# Fitting an antibody to a bacterial thioesterase

A protein surface that mixes charged and oily side chains poses an awkward problem. Covering its nonpolar groups is favorable, but the charges beside them may lose contact with water and need new partners. The largely helical site considered here, on a bacterial 4-hydroxybenzoyl-CoA thioesterase, presented that problem to an antibody Fv.

Target sequence: MSLVVRKTIDIRFSEVDSMRVVWHGSYVKFLEDGRECFGDKFGLGYLDVAAQGLLIPIVDMKLSYKKSAKYGDKLVVETRFISSLAAKLIFEYTIYRKADMAVLVKAQTTQVFTDKEGQLLLCCPDFYIDWKSSVGILK

Starting antibody: VH: QVQLVQSGAEVKKPGASVKVSCKGSGYALTGLTIHWVRQAPGQRLEWIGEIKLFDGKTKYNQKFKGRVTLTVDISASTAYMELSSLRSEDTAVYYCARALPPRLLYIWGQGTLVTVSS VL: DVVMTQSPLSLPVTPGEPASISCRSSQSLLDSNGRNRLNWYLQKPGQSPQLLIYGASRRFSGVPDRFSGSGSGTDFTLKISRVEAEDVGVYYCMQTLQIPLTFGQGTKVEIK

Structure prediction before any mutation:
Amino acid sequence: MSLVVRKTIDIRFSEVDSMRVVWHGSYVKFLEDGRECFGDKFGLGYLDVAAQGLLIPIVDMKLSYKKSAKYGDKLVVETRFISSLAAKLIFEYTIYRKADMAVLVKAQTTQVFTDKEGQLLLCCPDFYIDWKSSVGILK
Amino acid sequence: QVQLVQSGAEVKKPGASVKVSCKGSGYALTGLTIHWVRQAPGQRLEWIGEIKLFDGKTKYNQKFKGRVTLTVDISASTAYMELSSLRSEDTAVYYCARALPPRLLYIWGQGTLVTVSS
Amino acid sequence: DVVMTQSPLSLPVTPGEPASISCRSSQSLLDSNGRNRLNWYLQKPGQSPQLLIYGASRRFSGVPDRFSGSGSGTDFTLKISRVEAEDVGVYYCMQTLQIPLTFGQGTKVEIK
């Protein structure tokens, strides 16, 4: 089973570089917008995790830039949860230009679970196992 | 800050219906489960049911089957509980609660007193 | 339905002294992953319930460390190491293993 959200982003002037295209670093923020949208929809937001006494820092990020976007474009950030047995949150992203649905960026992020002191959890926390069941990934 | 604010107290006659609202504030009400629990005067807490916000799927306490309907309006960030064919024993404070998986009811509304009397 | 039985039902305490509340279930609350599906709530006078303990022994965020939970299977205990005035109210255990979710009768803790 696949969990996917799509978030429309309006480009702000501050997100464009001197060449009048979206600066490559701005896409990192758009990935965060996608993860936030996902967490809000499926009950796996940062504050939901924090209520469990846990943090979910990013430990790996890859972006592949296919085409540029410019000021005035609208973007669609598609965020897909990738199920794994590991104690990790893995998301795949595709960022489209809304007007023609051209693929602009493909990306992947990986987060791990830590306690509030930053200690890595090597096994899936109980709430994550229960979350997977509640959204229909397990069984 | 996440809060659940419920609609005000209601007085109903036997046989009527009541619809209690539960509005989420602070964050968009998304993806989580809202539970409904009641407490008759001097009695223990009694679970009514749950609704998943992302798909609207419900589970009910069989005691209330056929009389209770849980719904959600995502655009209004509001969950509803409707209880029909009211009886005097339905007099209680009705609570909504936001749950984390697995059913950790961690944020509760303030409660809505429903009084059923002739 | 899973029946939850608490004892005592009334628990007068002297401030600063410990308190202990027992909860038993009519069947095991261990899930298929070996986790105990039992939560503890406190309902202070005139207030909504608040979550204290989940998974039988895990303290919810922001709950003082004087609260602790223990037990497994069918027998569970909530302990307050030193009762404070703000701890008065009714304590409920709740099982979350099976629908309908069910609560104990409550234990009223009050200052004597």

The structures and the changes in binding were all computed, and none was measured in a lab. Antibody residues carry H: for the heavy chain or L: for the light chain, numbered sequentially along each, and unprefixed residues belong to the target. Each round altered the incumbent, the best design up to that point. The starting antibody had no reliably modelled position on the target.

## CDR-L1 and CDR-H1

Round 1 made the substitution L:Arg35→Lys in CDR-L1, the light chain's first binding loop, and the predicted verdict was destabilizing for binding. Lysine kept the positive charge but gave up arginine's broad, hydrogen-bonding guanidinium group. Neither antibody was placed well enough to show whether that mattered, and the start remained the incumbent.

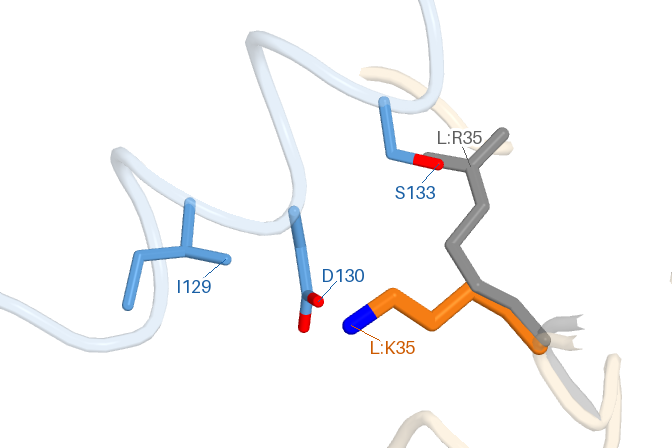
L:Arg35→Lys, with the old binder laid onto the new pose, the old side chain in gray, the new one in orange, and target Ile129, Asp130 and Ser133 in blue. These views use one predicted model apiece and draw its polar contacts as dashes; some don't hold up in repeat predictions, and the text doesn't count them.

Benchmarked against the incumbent, the H:Gly31→His variant of round 2 ranked lower for predicted binding. It put a ring where CDR-H1 had no side chain, which could have crowded or constrained the loop. With both poses uncertain, that was only a guess, and glycine stayed.

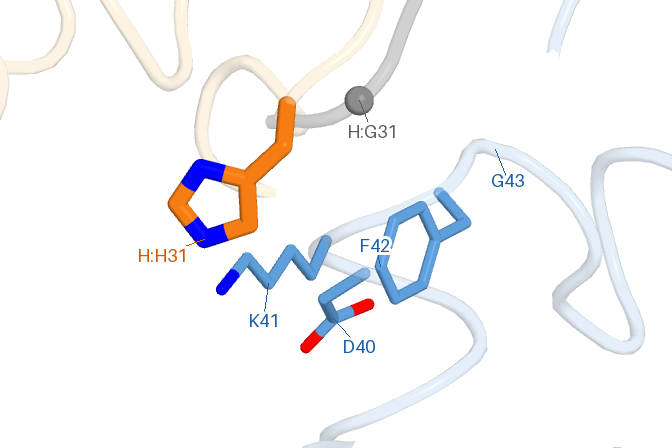
H:Gly31→His, shown with target Asp40, Lys41, Phe42 and Gly43.

With L:Arg35→Trp in round 3, computed binding came out weaker than for the incumbent. A bulky, neutral aromatic was thus no adequate replacement for arginine either, though there were no dependable contacts to say why.

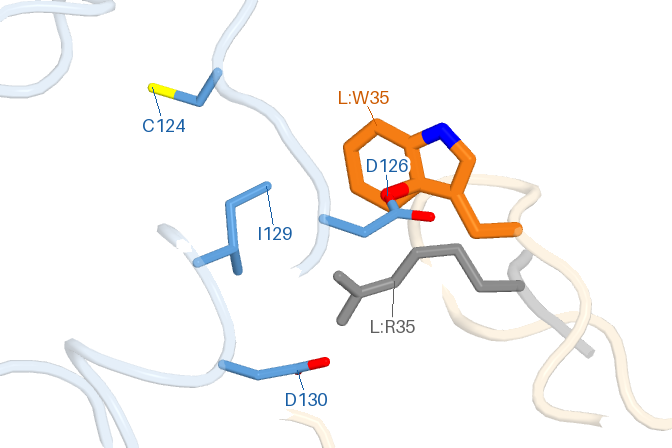
L:Arg35→Trp, shown with target Cys124, Asp126, Ile129 and Asp130.

## CDR-H2, CDR-L2 and the loops between them

Predicted affinity after H:Phe54→Lys, in round 4, stood below that of the incumbent. The substitution traded a nonpolar ring in CDR-H2 for a flexible, charged chain that is costly to bury. The binding geometry remained unresolved, and phenylalanine was retained.

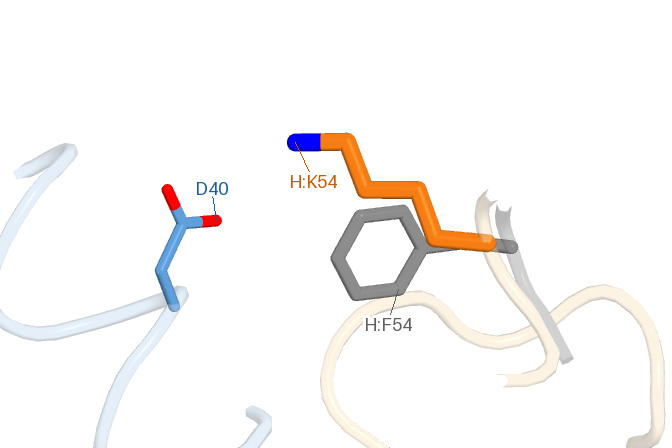
H:Phe54→Lys with target Asp40, the old binder superimposed on the new pose.

Given H:Leu32→Tyr, L:Arg59→Gln and L:Phe60→Leu in round 5, the antibody was expected to bind worse than the incumbent. CDR-H1 gained an aromatic ring while CDR-L2 lost a ring and a charge. Without a trustworthy pose, the loss could not be traced to any one of them, and all three were dropped.

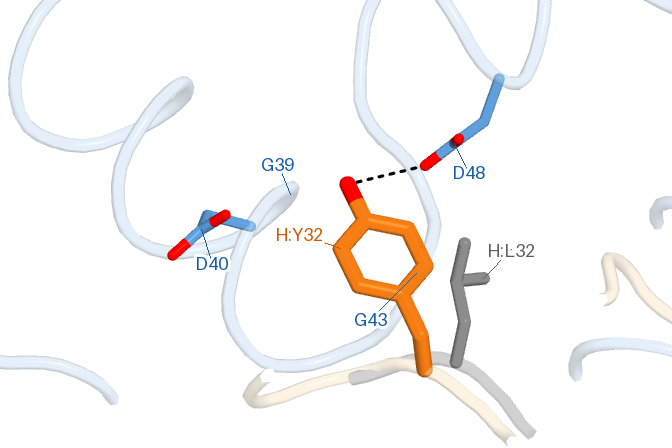
H:Leu32→Tyr, shown with target Gly39, Asp40, Gly43 and Asp48.

Round 6 combined H:Leu100→Phe, L:Arg35→Ser and L:Arg37→Lys, and the computed effect on binding was destabilizing. The set enlarged a nonpolar side chain in CDR-H3 and took two guanidinium groups from CDR-L1. The models were too uncertain to separate those effects, and the incumbent held.

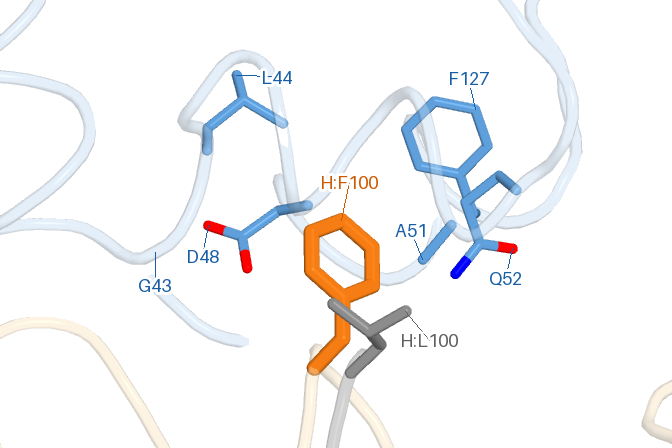
H:Leu100→Phe, shown with target Gly43, Leu44, Asp48, Ala51, Gln52 and Phe127.

Set against the incumbent, round 7's H:Gly31→Thr ranked lower for modelled binding. Threonine and histidine differ considerably in shape, so their shared result suggested a preference for glycine's small size or backbone freedom. No settled pose was available to confirm it.

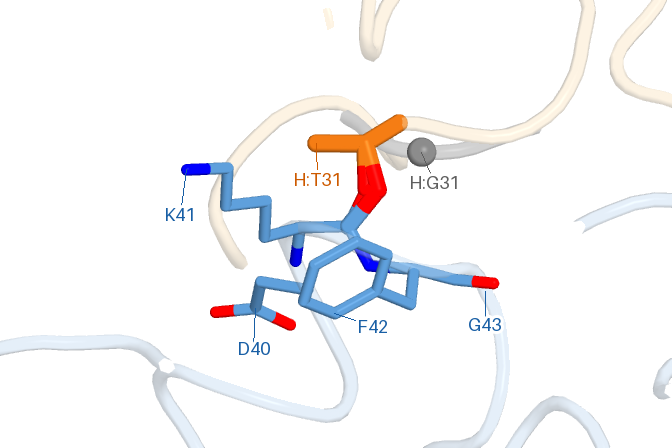
H:Gly31→Thr, shown with target Asp40, Lys41, Phe42 and Gly43.

With H:Leu100→Ile, L:Asn33→Asp and L:Arg35→Ala in round 8, predicted binding came out weaker than the incumbent's. The two light-chain substitutions made CDR-L1 more negative, plausibly a poor match for a site with several aspartates. However, the placement was unreliable, and the altered branching in CDR-H3 could also have contributed.

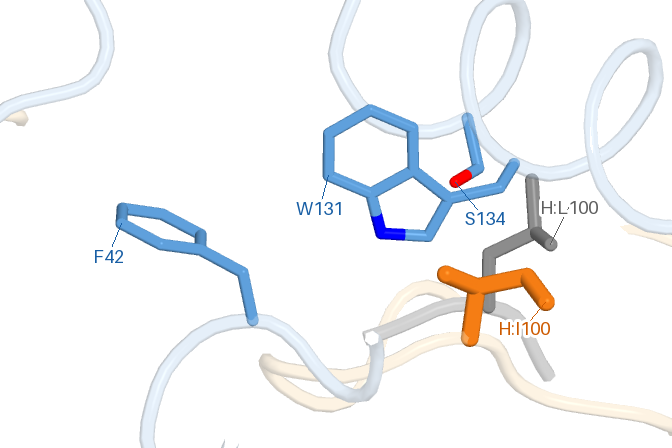
H:Leu100→Ile with target Phe42, Trp131 and Ser134, the old binder superimposed on the new pose.

In round 9, computed affinity after H:Phe54→Val fell below the incumbent's. Unlike lysine, valine was nonpolar, so greasiness alone appeared insufficient here. The size or flatness of the ring may have counted, although the contacts could not be established.

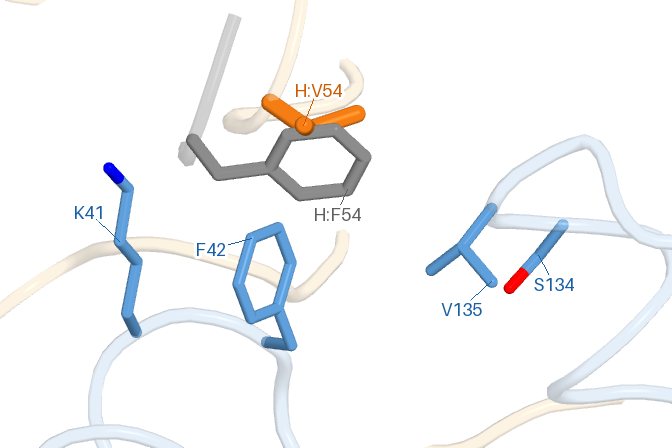
H:Phe54→Val, shown with target Lys41, Phe42, Ser134 and Val135.

Given L:Phe60→Leu alone in round 10, the antibody was predicted to bind worse than the incumbent. This isolated one part of round 5 and suggested that the CDR-L2 ring was useful in its own right. The pose was again doubtful, and the starting sequence stayed in place.

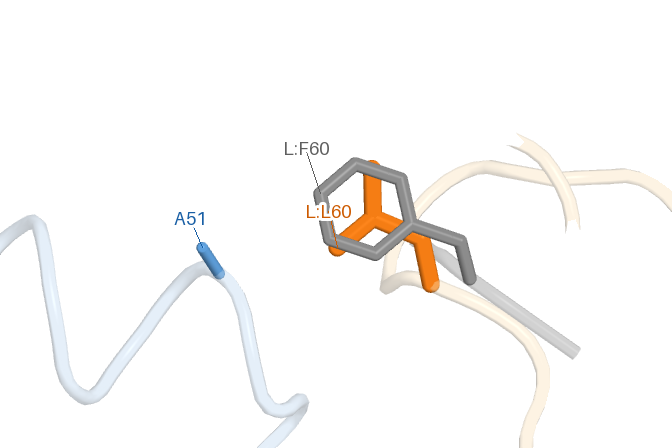
L:Phe60→Leu, shown with target Ala51.

## CDR-L1 and the helix around Asp126

Round 11 introduced L:Asn33→Arg, and the predicted verdict was stabilizing for binding. Where the asparagine version had no dependable pose, the new arginine formed a salt bridge with Asp126 and lay against Ile129. Its charged tip and long hydrocarbon stem plausibly suited an acid next to a nonpolar residue. That reading also fit round 8, where aspartate at this position had been part of a losing set. The variant became the incumbent.

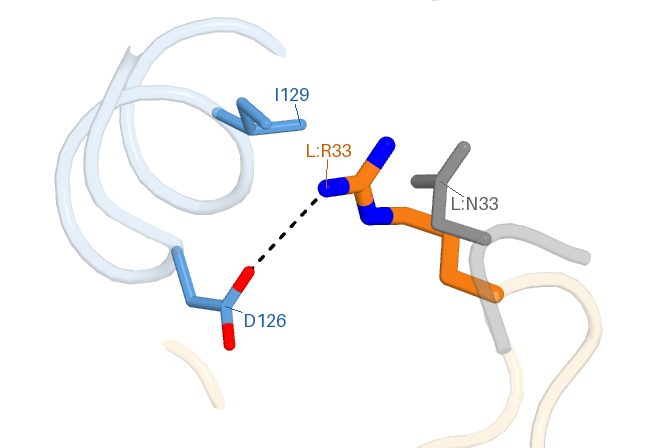
L:Asn33→Arg, shown with target Asp126 and Ile129.

## The heavy-chain loops around Asp48 and Ser134

Benchmarked against the new incumbent, round 12's combination of H:Leu32→His, H:Lys52→Arg and H:Pro102→Gly ranked far higher for predicted binding. H:Leu32 had simply rested against Gly43. Histidine kept that contact, added packing against Asp48, and hydrogen-bonded to both Asp48 and the Gly43 backbone. H:Arg52 made a hydrogen bond to the Ser134 backbone, as lysine had, while H:Gly102 only grazed Asp130, against which proline had packed.

The effects spread further. H:Phe54 gained contact with Lys41 and L:Arg35 gained a hydrogen bond to the Asp126 backbone, while H:Leu100 lost contact with Gln52. The antibody may have settled differently across the site, perhaps helped by a more flexible CDR-H3, but no single substitution could take the credit. All three were carried forward.

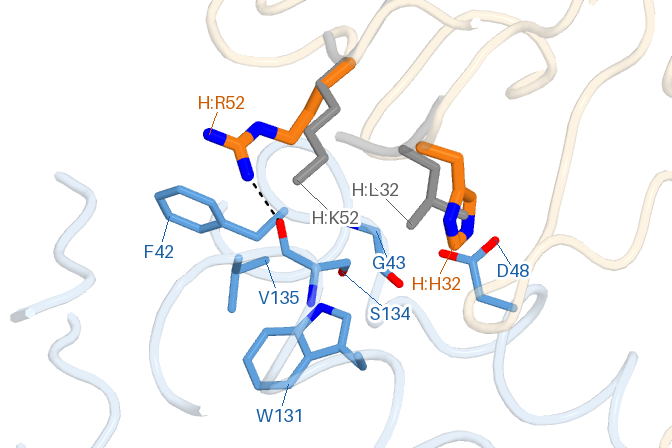
H:Leu32→His and H:Lys52→Arg, shown with target Phe42, Gly43, Asp48, Trp131, Ser134 and Val135.

Predicted affinity after round 13's H:Tyr27→Met, H:Leu100→Phe and L:Tyr54→Asn stood about level with the incumbent's. Methionine lost the packing of H:Tyr27 against Leu47. Phenylalanine retained leucine's contact with Ala51 but not with Asp48, and the framework asparagine gave up a glancing touch on Gln52. The salt bridge between H:Arg98 and Asp48 disappeared too. The contacts did not explain why these losses left the outcome essentially unchanged, and the set was not adopted.

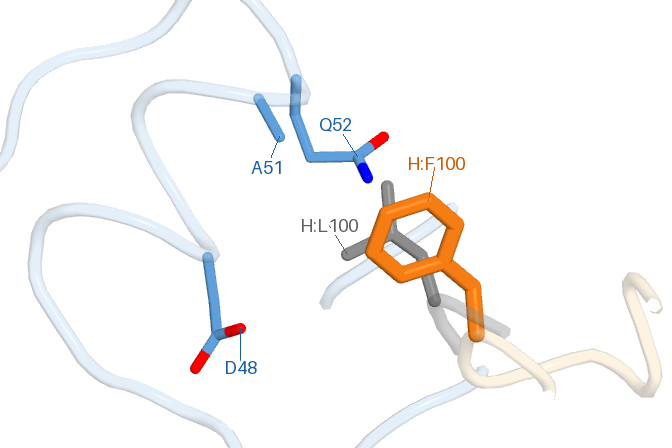
H:Leu100→Phe, shown with target Asp48, Ala51 and Gln52.

Given H:His32→Pro in round 14, the antibody was expected to bind better than the incumbent. Histidine's hydrogen bonds and packing at Gly43 and Asp48 vanished, and proline sat against Ser134 instead. Proline restricts the backbone, so it may have held CDR-H1 in a favorable shape that leucine, tyrosine and histidine could not enforce. Interface hydrogen bonds also replace bonds to water, so their net value can be small. Proline was kept in the new incumbent.

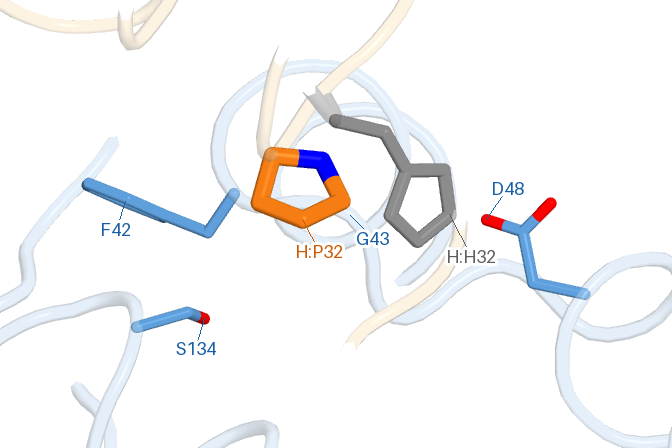
H:His32→Pro, shown with target Phe42, Gly43, Asp48 and Ser134.

Round 15 brought H:Thr33→Leu, H:Lys57→Val and H:Leu104→Gln, and the computed verdict was destabilizing for binding. The first two positions had no lasting contact with the target before or after. In CDR-H3, glutamine lost the faint contact of H:Leu104 with Gln52, and nearby H:Leu100 no longer packed against Asp48. An indirect change in loop shape was one possible cause, but the three substitutions could not be separated, and none was kept.

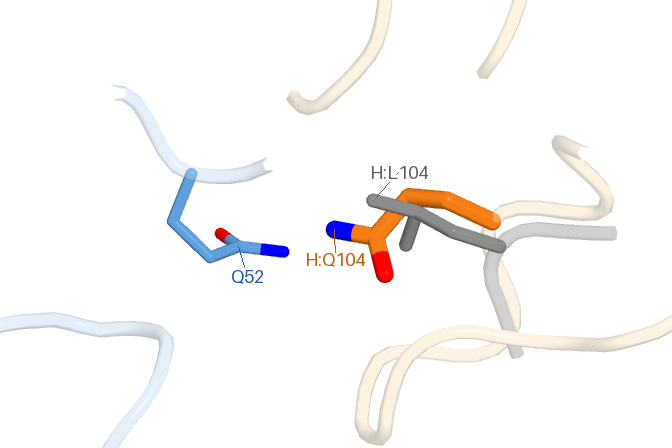
H:Leu104→Gln, shown with target Gln52.

## The whole interface

The best design was the round 14 variant, whose predicted binding ranked far above that of the start. It carried L:Asn33→Arg, H:Leu32→Pro (by way of histidine), H:Lys52→Arg and H:Pro102→Gly.

Final antibody: VH: QVQLVQSGAEVKKPGASVKVSCKGSGYALTGPTIHWVRQAPGQRLEWIGEIRLFDGKTKYNQKFKGRVTLTVDISASTAYMELSSLRSEDTAVYYCARALPGRLLYIWGQGTLVTVSS VL: DVVMTQSPLSLPVTPGEPASISCRSSQSLLDSRGRNRLNWYLQKPGQSPQLLIYGASRRFSGVPDRFSGSGSGTDFTLKISRVEAEDVGVYYCMQTLQIPLTFGQGTKVEIK

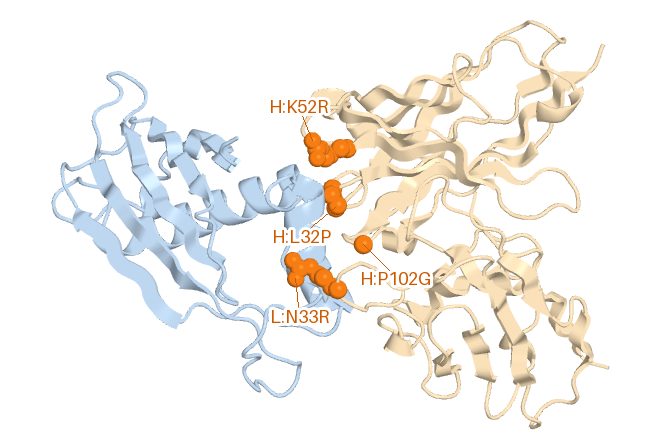
The final complex, with the target in pale blue, the antibody in pale orange, and side chains that differ from the start as orange spheres.

The predictions favored an arginine-rich CDR-L1 facing the target's acidic helix. In the final, confidently modelled interface, L:Arg35 formed salt bridges with Asp126 and Asp130, and L:Arg37 also paired with Asp130. L:Arg33 still lay against Ile129, though its earlier salt bridge was absent.

They also favored rings for packing. H:Phe54 nestled among Met1, Lys41, Phe42 and Val135, L:Phe60 covered Ala51, and H:Pro101, which was never varied, met Phe127, Asp130 and Trp131. In CDR-H1 the preference was for compact residues: H:Gly31 made a backbone-to-backbone hydrogen bond with Asp40, flanked by H:Thr30 against Asp40 and H:Pro32 against Ser134. H:Arg52 supplied a long hydrogen-bond donor to the Ser134 backbone. The contacts of H:Tyr27 with Leu47, and of H:Arg98 and H:Leu100 with Asp48, appeared more negotiable, since one variant lost them all and ranked about the same.

The substitutions to avoid, each tested alone on the uncertainly placed starting antibody, were lysine or tryptophan for L:Arg35, histidine or threonine for H:Gly31, lysine or valine for H:Phe54, and leucine for L:Phe60. Overall, the predictions favored a binder with arginines facing Asp126 and Asp130, phenylalanines over the nonpolar patches, and a glycine-proline pair where CDR-H1 ran close to the target's backbone.